A nanobody against a Pseudanabaena phosphotyrosine protein phosphatase I domain-containing protein

The target, a phosphotyrosine protein phosphatase I domain-containing protein from Pseudanabaena, is represented by this sequence: MKNIMFVCKNRTYALMAEAWMRHYVGDAIAINSCGWEDNLSIQDVIQTMDEVGLHISKNDSQLLDNYQPNSFDAVVSLGSTGTRLPDDWMMRQFFDEWLLSPLQPSSINSYRQVRDEIKDRIEVMLMRLEIY

The starting nanobody, numbered sequentially along its chain, is: QVQLVESGGGLVQAGGSLRLSCAASGFTLKFMDVHWYRQAPGKEREWVAAIDPGNNDTHYADSVKGRFTISRDNAKNTVYLQMNSLKPEDTAVYYCNVRFLLFPVILLEYWGQGTQVTVSS

Co-folded model of the target and the binder:
């Protein structure tokens, strides 16, 4: 079974990426999101994703420590600065780091900007598929 | 829920035309390699045509070149197979297939249920 993990500090970027990825590729694979802290509200994520028709109904906390790194074929770390994950997370068959614009809790427009940056990253990645 | 649904099959006389549709739901077809396959009774499934993502370059099996045309309508999340000059040997169940590679390590593949095409002499 193929598994993808999107991870960031507060699961904010990661939830956006999970929603976009599922929108584009469907549910034939497990697409997950988590963080190592959950003290930031995800309400602005839900609102900004709703604006583009991607409704997030999950409200459960998902912490990185609750997962086994070996369960994942691809791991993407997201954030505005570089963050070192534990080595076993970075040693997955595929690991990448997406550096994105900062989320500002007082600015819904910062969430809209990041939402669209993540969309563009996923679309560019999908356009690079050359397997025929 | 991911679905590929073929439609447009039926009974047609030799020399006739049919247009098959493959409509996708639960994922976005624009970025995917889309293929048509067919399977006649008692035979192996054979590749018919493909359309590439992005640039929409098209590819055809020798047996259908010049008669079949594959196309994509991204606004409808749908791929078509226009089949002209049909022959009895085109009789088969036609399947839509989507393949794509994520993170150069995850190959995904979806299949439709198929639509019957019957070409009478």
């Amino acid at each position: 079974m193929k598994n993808i993990m999107f991870v960031c500090k507060n699961r904010t970027y990661a939830l956006m990426a999970e929603a976009w990825m599922r929108h584009y590729v469907g549910d034939a694979i497990a697409i997950n999101s988590c963080g190592w802290e959950d003290n930031l509200s995800i309400q602005d994520v839900i609102q900004t994703m709703d604006e583009v028709g991607l409704h997030i109904s999950k409200n459960d906390s998902q912490l990185l420590d609750n997962y086994q790194p070996n369960s994942f074929d691809a791991v993407v770390s997201l954030g505005s600065t570089g963050t070192r994950l534990p080595d076993d997370w970075m040693m997955r068959q595929f690991f990448d780091e997406w550096l994105l614009s900062p989320l500002q809790p007082s600015s819904i427009n910062s969430y809209r900007q990041v939402r669209d940056e993540i969309k563009d990253r996923i679309e560019v990645m999908l356009m690079r598929l050359e397997i025929y | 829920q991911v679905q590929l649904v073929e439609s447009g099959g039926g009974l047609v006389q030799a020399g006739g035309s049919l247009r098959l549709s493959c409509a996708a739901s639960g994922f976005t077809l624009k970025f995917m390699d889309v293929h048509w396959y067919r399977q006649a009774p008692g035979k192996e499934r054979e590749w018919v045509a493909a359309i590439d993502p992005g640039n929409n370059d098209t590819h055809y099996a020798d047996s259908v070149k010049g008669r079949f045309t594959i196309s994509r309508d991204n606004a409808k999340n749908t791929v078509y197979l226009q089949m002209n000059s049909l022959k009895p040997e085109d009789t088969a169940v036609y399947y839509c297939n989507v393949r794509f590679l994520l993170f150069p390590v995850i190959l995904l593949e979806y299949w439709g249920q198929g639509t019957q095409v019957t070409v009478s002499s």

Every structure and effect described here comes from computational prediction, and none has been measured.

The first mutant carries p.Val105Ser in CDR3, where the valine rests against Gln93 and Phe94 of the target. Predicted binding is reduced. Serine only grazes those residues, and elsewhere the binder's Phe100 and Phe103 lose touch with target Leu129 and Met21, respectively. A small hydroxyl side chain probably covers the Phe94 ring less well than a branched hydrocarbon does. The starting design remains the running best.

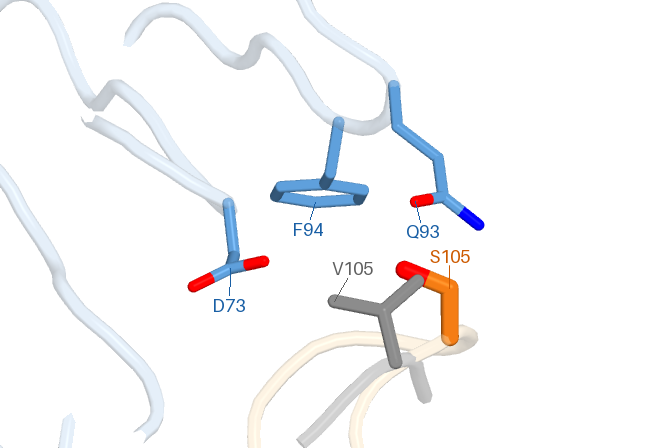
The p.Val105Ser site beside target Asp73, Gln93 and Phe94, with the old side chain in gray, the new one in orange and target residues in blue. The close-ups each come from a single predicted structure, whose polar contacts are dashed; the text follows the consensus of the predictions, so the two can differ.

The edit p.Phe103His changes a CDR3 ring that lies among the target's strand residues Ile4, Ala74, Val76 and Phe94 and its helix residues Met21 and Met125. It is predicted to be strongly deleterious and is not kept. No reliable binding arrangement emerges, so the histidine's contacts cannot be described. The surroundings form a nonpolar pocket, in which the imidazole nitrogens would probably give up water without finding hydrogen-bond partners.

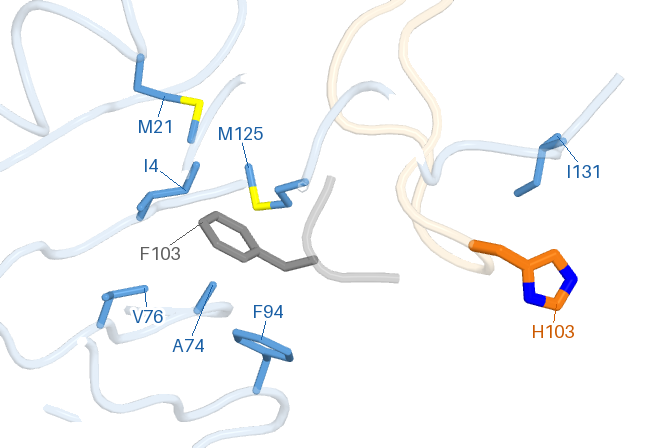
The p.Phe103His mutant laid onto the earlier design's pose, with target residues including Ile4, Met21, Val76, Phe94 and Met125.

Another CDR3 phenylalanine, which touches target Val25 and Leu129, is replaced in p.Phe100Lys. Predicted binding is improved, and this mutant becomes the running best. The lysine lies against target Leu126 and hydrogen-bonds to the backbone of Leu126 and Arg128. The nanobody also settles differently, bringing its Asp52 against target Leu129 while its Met32 and Leu102 draw away from target Val25. A flexible, nonaromatic chain may fit this helix end better than a rigid ring, although the repositioning could also contribute.

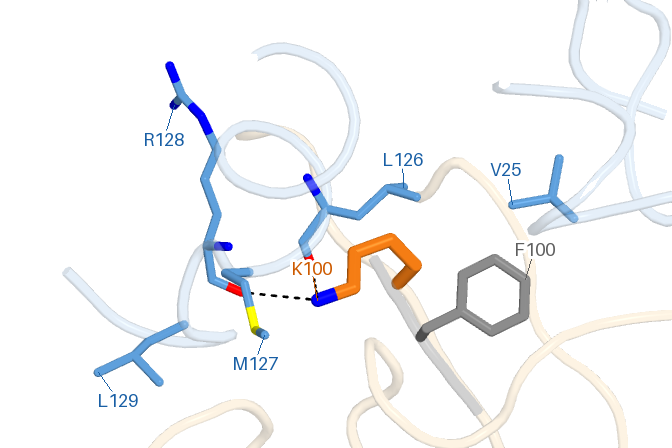
The p.Phe100Lys site with target Val25, Leu126, Met127, Arg128 and Leu129.

In CDR1, p.Met32Ala shortens a side chain that now only brushes target Val25. The edit is predicted to be deleterious, so methionine stays. Alanine makes no lasting contact, and the binder moves: a salt bridge to target Glu130 passes from its Arg99 to its Lys100, and its Leu102 leaves target Phe94. Bulk at position 32 may help seat the nanobody even when direct contact is light.

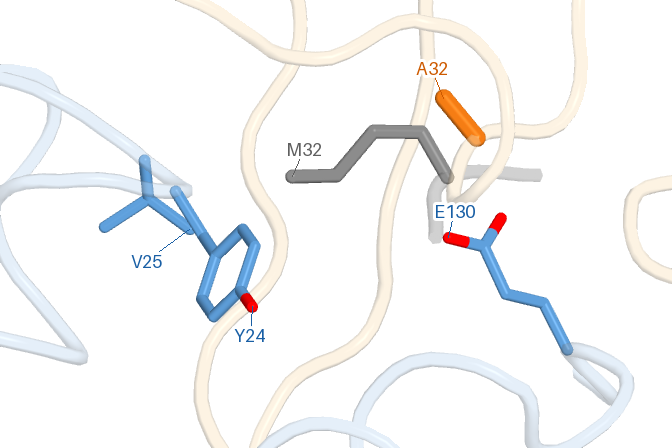
The p.Met32Ala site with target Tyr24, Val25 and Glu130.

The neighboring edit p.Phe31Gln concerns a CDR1 ring that spans the target's helical residues Tyr24, Glu123, Leu126 and Met127. Predicted binding is sharply reduced, and the running best is unaltered. The mutant cannot be placed on the target with confidence. A flexible polar amide is presumably a poor substitute for a broad nonpolar face on this largely hydrophobic patch.

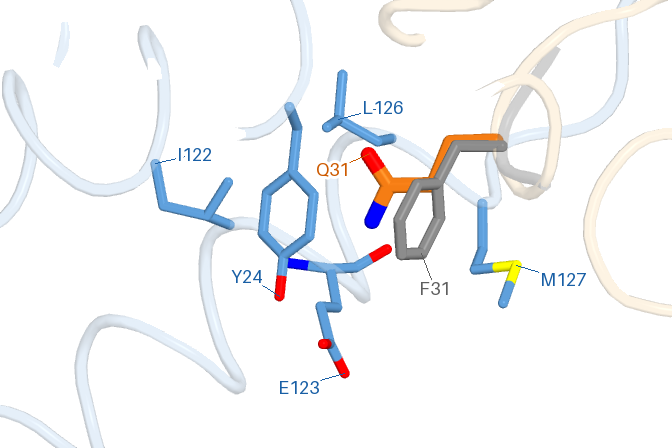
The p.Phe31Gln mutant laid onto the earlier design's pose, with target Tyr24, Ile122, Glu123, Leu126 and Met127.

With p.Met32Phe, the CDR1 methionine that skims target Val25 becomes aromatic. This is predicted to be beneficial and is carried forward. The ring makes full contact with Val25, and the binder adjusts so that its Asp33 leaves the like-charged target Glu130 and hydrogen-bonds to target Tyr132, which binder Leu101 also reaches. The order of alanine, methionine and phenylalanine suggests that position 32 benefits from nonpolar bulk sufficient to reach Val25.

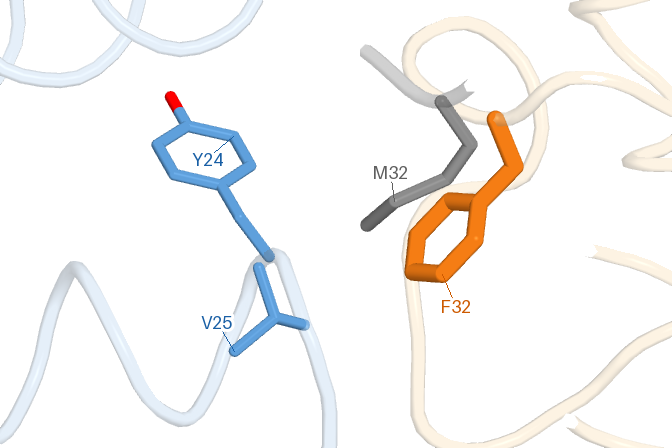
The p.Met32Phe site with target Tyr24 and Val25.

The mutant p.Leu108Ser alters a CDR3 leucine lying against target Val25 and Ile29. A large reduction in binding is predicted, and leucine is retained. Serine reaches neither residue and makes only a glancing contact with target Ala28. The likely cost is the loss of hydrophobic cover over these aliphatic side chains.

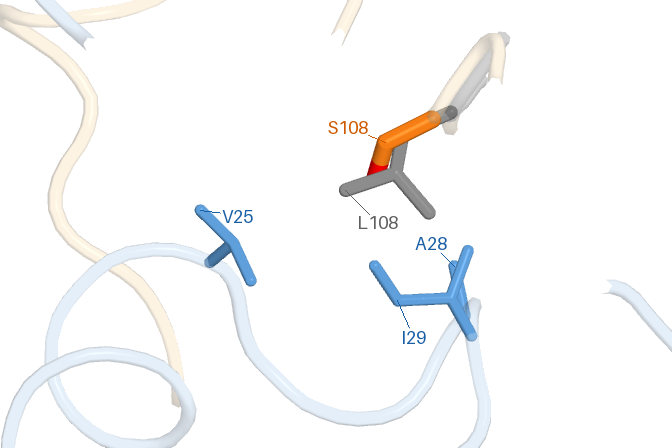
The p.Leu108Ser site with target Val25, Ala28 and Ile29.

Nearby in CDR3, p.Ile106Glu replaces an isoleucine that contacts target Lys2, Ile4, Ile29 and Asp73. The edit is predicted to be strongly deleterious and is dropped. Glutamate still touches Lys2 and Ile29, but it loses Ile4 and brings its negative charge close to that of Asp73. Hydrogen bonds are both gained and lost elsewhere. Poorer nonpolar packing, compounded here by charge repulsion, probably outweighs any attraction to Lys2.

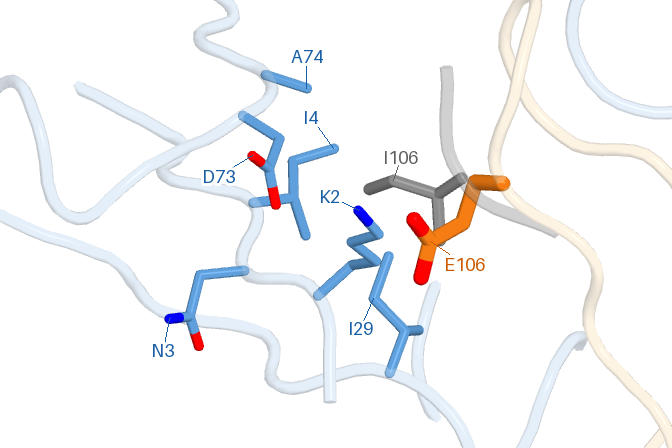
The p.Ile106Glu site with target residues including Lys2, Ile4, Ile29 and Asp73.

The edit p.Leu107Tyr enlarges a CDR3 residue that touches Tyr132, the last residue of the target chain. Predicted binding is essentially unchanged, and the running best keeps its leucine. Tyrosine maintains the same contact, while binder Lys100 loses its hydrogen bond to the backbone of target Arg128. The larger ring finds no new partner, which suggests a peripheral, tolerant position.

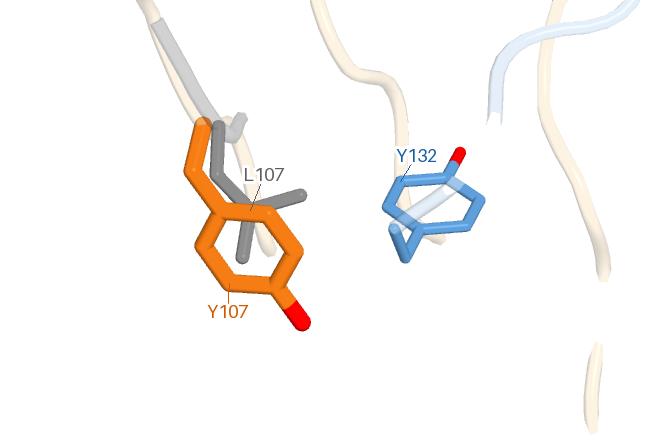
The p.Leu107Tyr site with target Tyr132.

In p.Phe103Gly, CDR3 gives up the whole side chain that occupies the target pocket lined by Ile4, Met21, Ala74, Val76, Phe94 and Met125. Predicted binding is greatly reduced, so the phenylalanine stays. Glycine comes only lightly against target Phe94 and Arg128, and the nanobody is displaced, with its Asp33 again near the like charge of target Glu130. Since neither a polar ring nor an absent side chain substitutes, the pocket appears to need a large hydrophobic occupant.

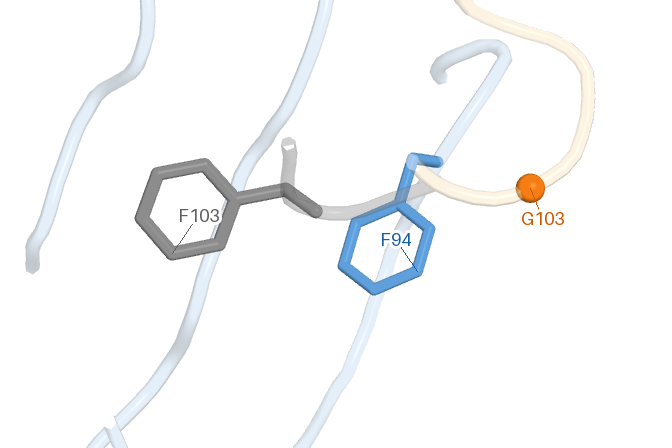
The p.Phe103Gly site with target Phe94, the old binder being laid onto the new pose.

The CDR1 edit p.Thr28Val exchanges a hydroxyl for a methyl group, at a residue that leans on target Tyr24 and shares a backbone-to-backbone hydrogen bond with it. It is predicted to be beneficial, giving a new running best. Valine preserves both interactions and adds contact with target His23, while the binder's Gln1 gains a backbone hydrogen bond to target Asp27. The shape is nearly the same, so the gain plausibly comes from presenting a fully nonpolar surface to the histidine and tyrosine rings.

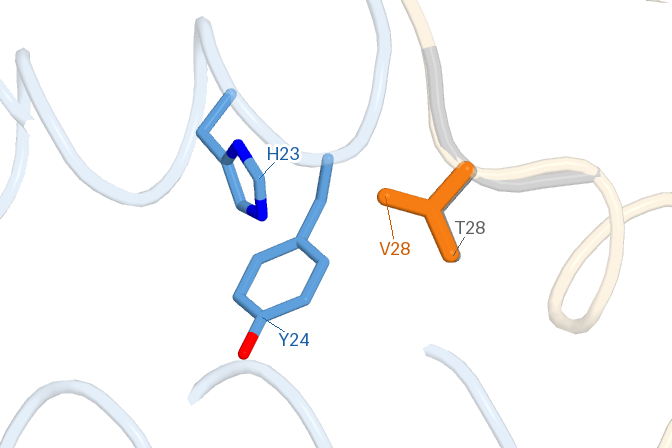
The p.Thr28Val site with target His23 and Tyr24.

The mutant p.Leu108Ile moves the branch point of the CDR3 side chain that covers target Val25 and Ile29. The predicted effect is about neutral, and the edit is not adopted. Isoleucine covers the same pair. Binder Tyr110 gains hydrogen bonds to the backbone of target Asp27 and Ala28, while binder Gln1 and Leu102 lose their links to target Asp27 and Val25, respectively. Set beside the serine result, this suggests that hydrophobic character matters more here than exact shape.

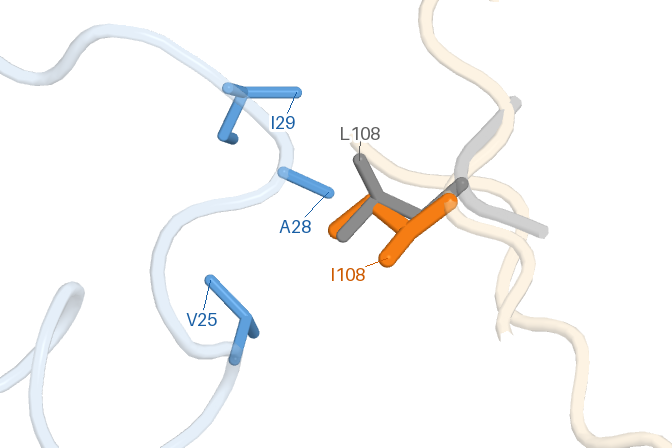
The p.Leu108Ile site with target Val25, Ala28 and Ile29.

Several CDR3 residues change together in p.Arg99Asn/p.Leu101Gly/p.Val105Ile/p.Leu108Val. Beforehand, Arg99 touches target Tyr132, Leu101 touches target Glu130, Val105 meets target Gln93 and Phe94, and Leu108 meets target Val25 and Ile29. Predicted binding is largely unchanged, and the running best stands. Asn99 has no persistent partner, Gly101 only skims target Glu130 and Tyr132, and binder Asp33 loses its hold on Tyr132. Meanwhile Ile105 keeps the valine's contacts and adds target Asp73, and Val108 keeps those of the leucine. Contacts with the target's tail may be dispensable, or gains and losses may cancel; the combined mutant cannot distinguish these explanations.

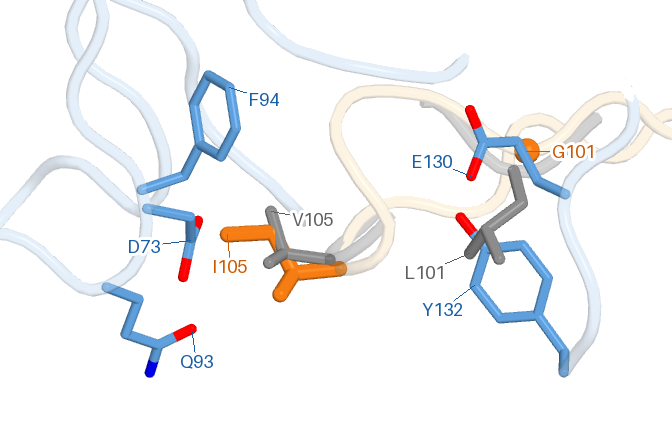
The p.Val105Ile and p.Leu101Gly sites with target Asp73, Gln93, Phe94, Glu130 and Tyr132.

The combination p.Pro53Ile/p.Lys100Leu/p.Leu107Pro/p.Leu108Ile spans CDR2 and CDR3. In the running best, Pro53 touches target Leu129, and Lys100 lies against target Leu126 while hydrogen-bonding to the backbone of Leu126 and Arg128. Leu107 by now has no stable target contact, and Leu108 covers target Val25 and Ile29. Predicted binding is improved, and the whole set is carried forward. Ile53 meets target Met127, and Leu100 trades the hydrogen bonds for nonpolar contact spanning target Val25 and Leu126. Pro107 lightly touches target Lys2 and Ile29, Ile108 keeps the leucine's partners, and binder Leu102 reaches target Met21. Broader hydrophobic coverage of the helices is a plausible cause. No single edit can be credited, although p.Leu108Ile alone was about neutral. Evidently position 100 need not carry a charge in this setting.

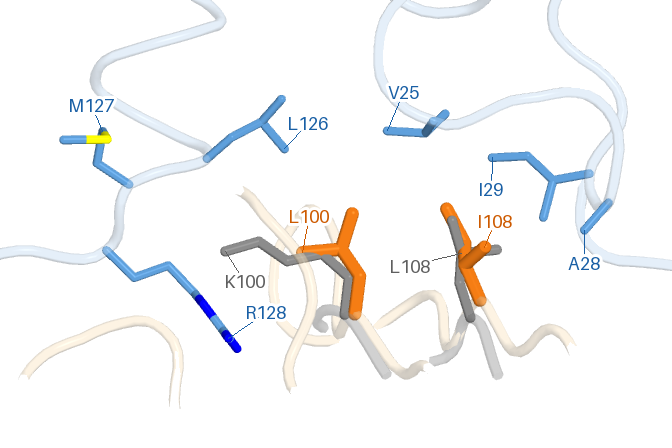
The p.Lys100Leu and p.Leu108Ile sites with target Val25, Ala28, Ile29, Leu126, Met127 and Arg128.

The edit p.Phe31Leu puts an aliphatic side chain in place of the CDR1 ring that contacts target Tyr24, Glu123, Leu126 and Met127. It is predicted to be deleterious and is set aside. Leucine holds on to Tyr24, Leu126 and Met127 but no longer reaches Glu123. The penalty is milder than that of glutamine in an earlier background, suggesting that hydrophobicity supplies part of what this site needs and the breadth of the ring supplies more.

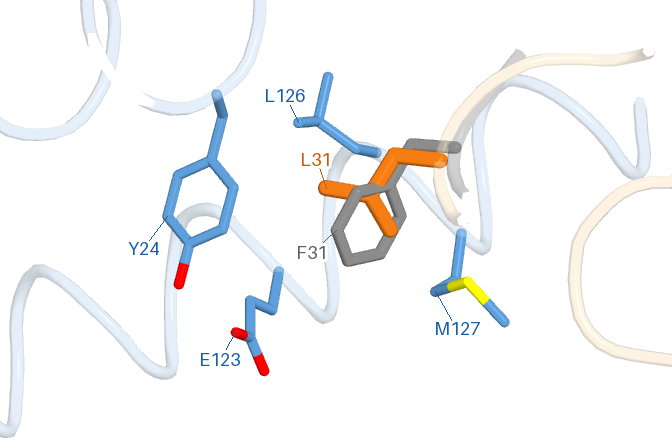
The p.Phe31Leu site with target Tyr24, Glu123, Leu126 and Met127.

The edit p.Ile106Glu is also made in the current background, where the CDR3 isoleucine still contacts target Lys2, Ile4, Ile29 and Asp73. Predicted binding is reduced, less severely than before, and isoleucine is retained. Glutamate now touches only Lys2. In addition, binder Phe103 loses target Ile4 and Val76, and binder Leu100 loses target Leu126. Both glutamate mutants give up the contact between position 106 and Ile4, which points to lost nonpolar packing as the shared cause.

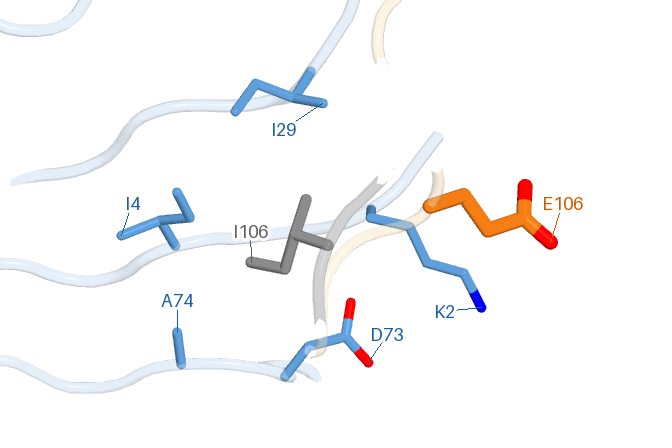
The p.Ile106Glu site in the later background, with target Lys2, Ile4, Ile29, Asp73 and Ala74.

The best design overall differs from the start by p.Thr28Val/p.Met32Phe/p.Pro53Ile/p.Phe100Leu/p.Leu107Pro/p.Leu108Ile. Its predicted binding is greatly improved, and its interface is modelled with confidence.

Its sequence is: QVQLVESGGGLVQAGGSLRLSCAASGFVLKFFDVHWYRQAPGKEREWVAAIDIGNNDTHYADSVKGRFTISRDNAKNTVYLQMNSLKPEDTAVYYCNVRLLLFPVIPIEYWGQGTQVTVSS

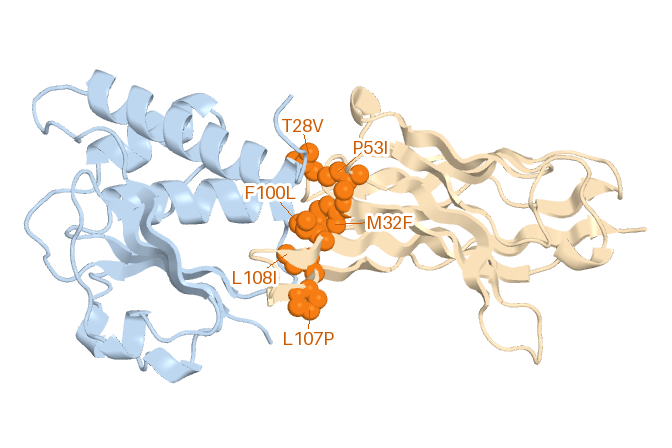
The whole final complex, with the target in pale blue, the binder in pale orange and the side chains that differ from the start as orange spheres.

Against this target, the predictions favor a mainly hydrophobic interface anchored by binder Phe103, in the pocket between the target's strands and helices, and binder Phe31, across target Tyr24, Leu126 and Met127. Ile106 should stay nonpolar beside target Ile4 and Ile29, and position 108 needs a branched aliphatic side chain over target Val25 and Ile29. Phenylalanine is preferred at binder position 32 and valine at 28. Position 100 does well with lysine or, among accompanying edits, leucine, both of which reach target Leu126. Position 105 accepts valine or, in combination, isoleucine, and position 107 appears tolerant. Binder Tyr110, never varied, adds hydrogen bonds to the target backbone at Val25, Asp27 and Ala28.

The predictions disfavor smaller or more polar replacements for either anchor ring, alanine at binder position 32, serine at 105 or 108, and a negative charge at 106, even with the target's Lys2 close by.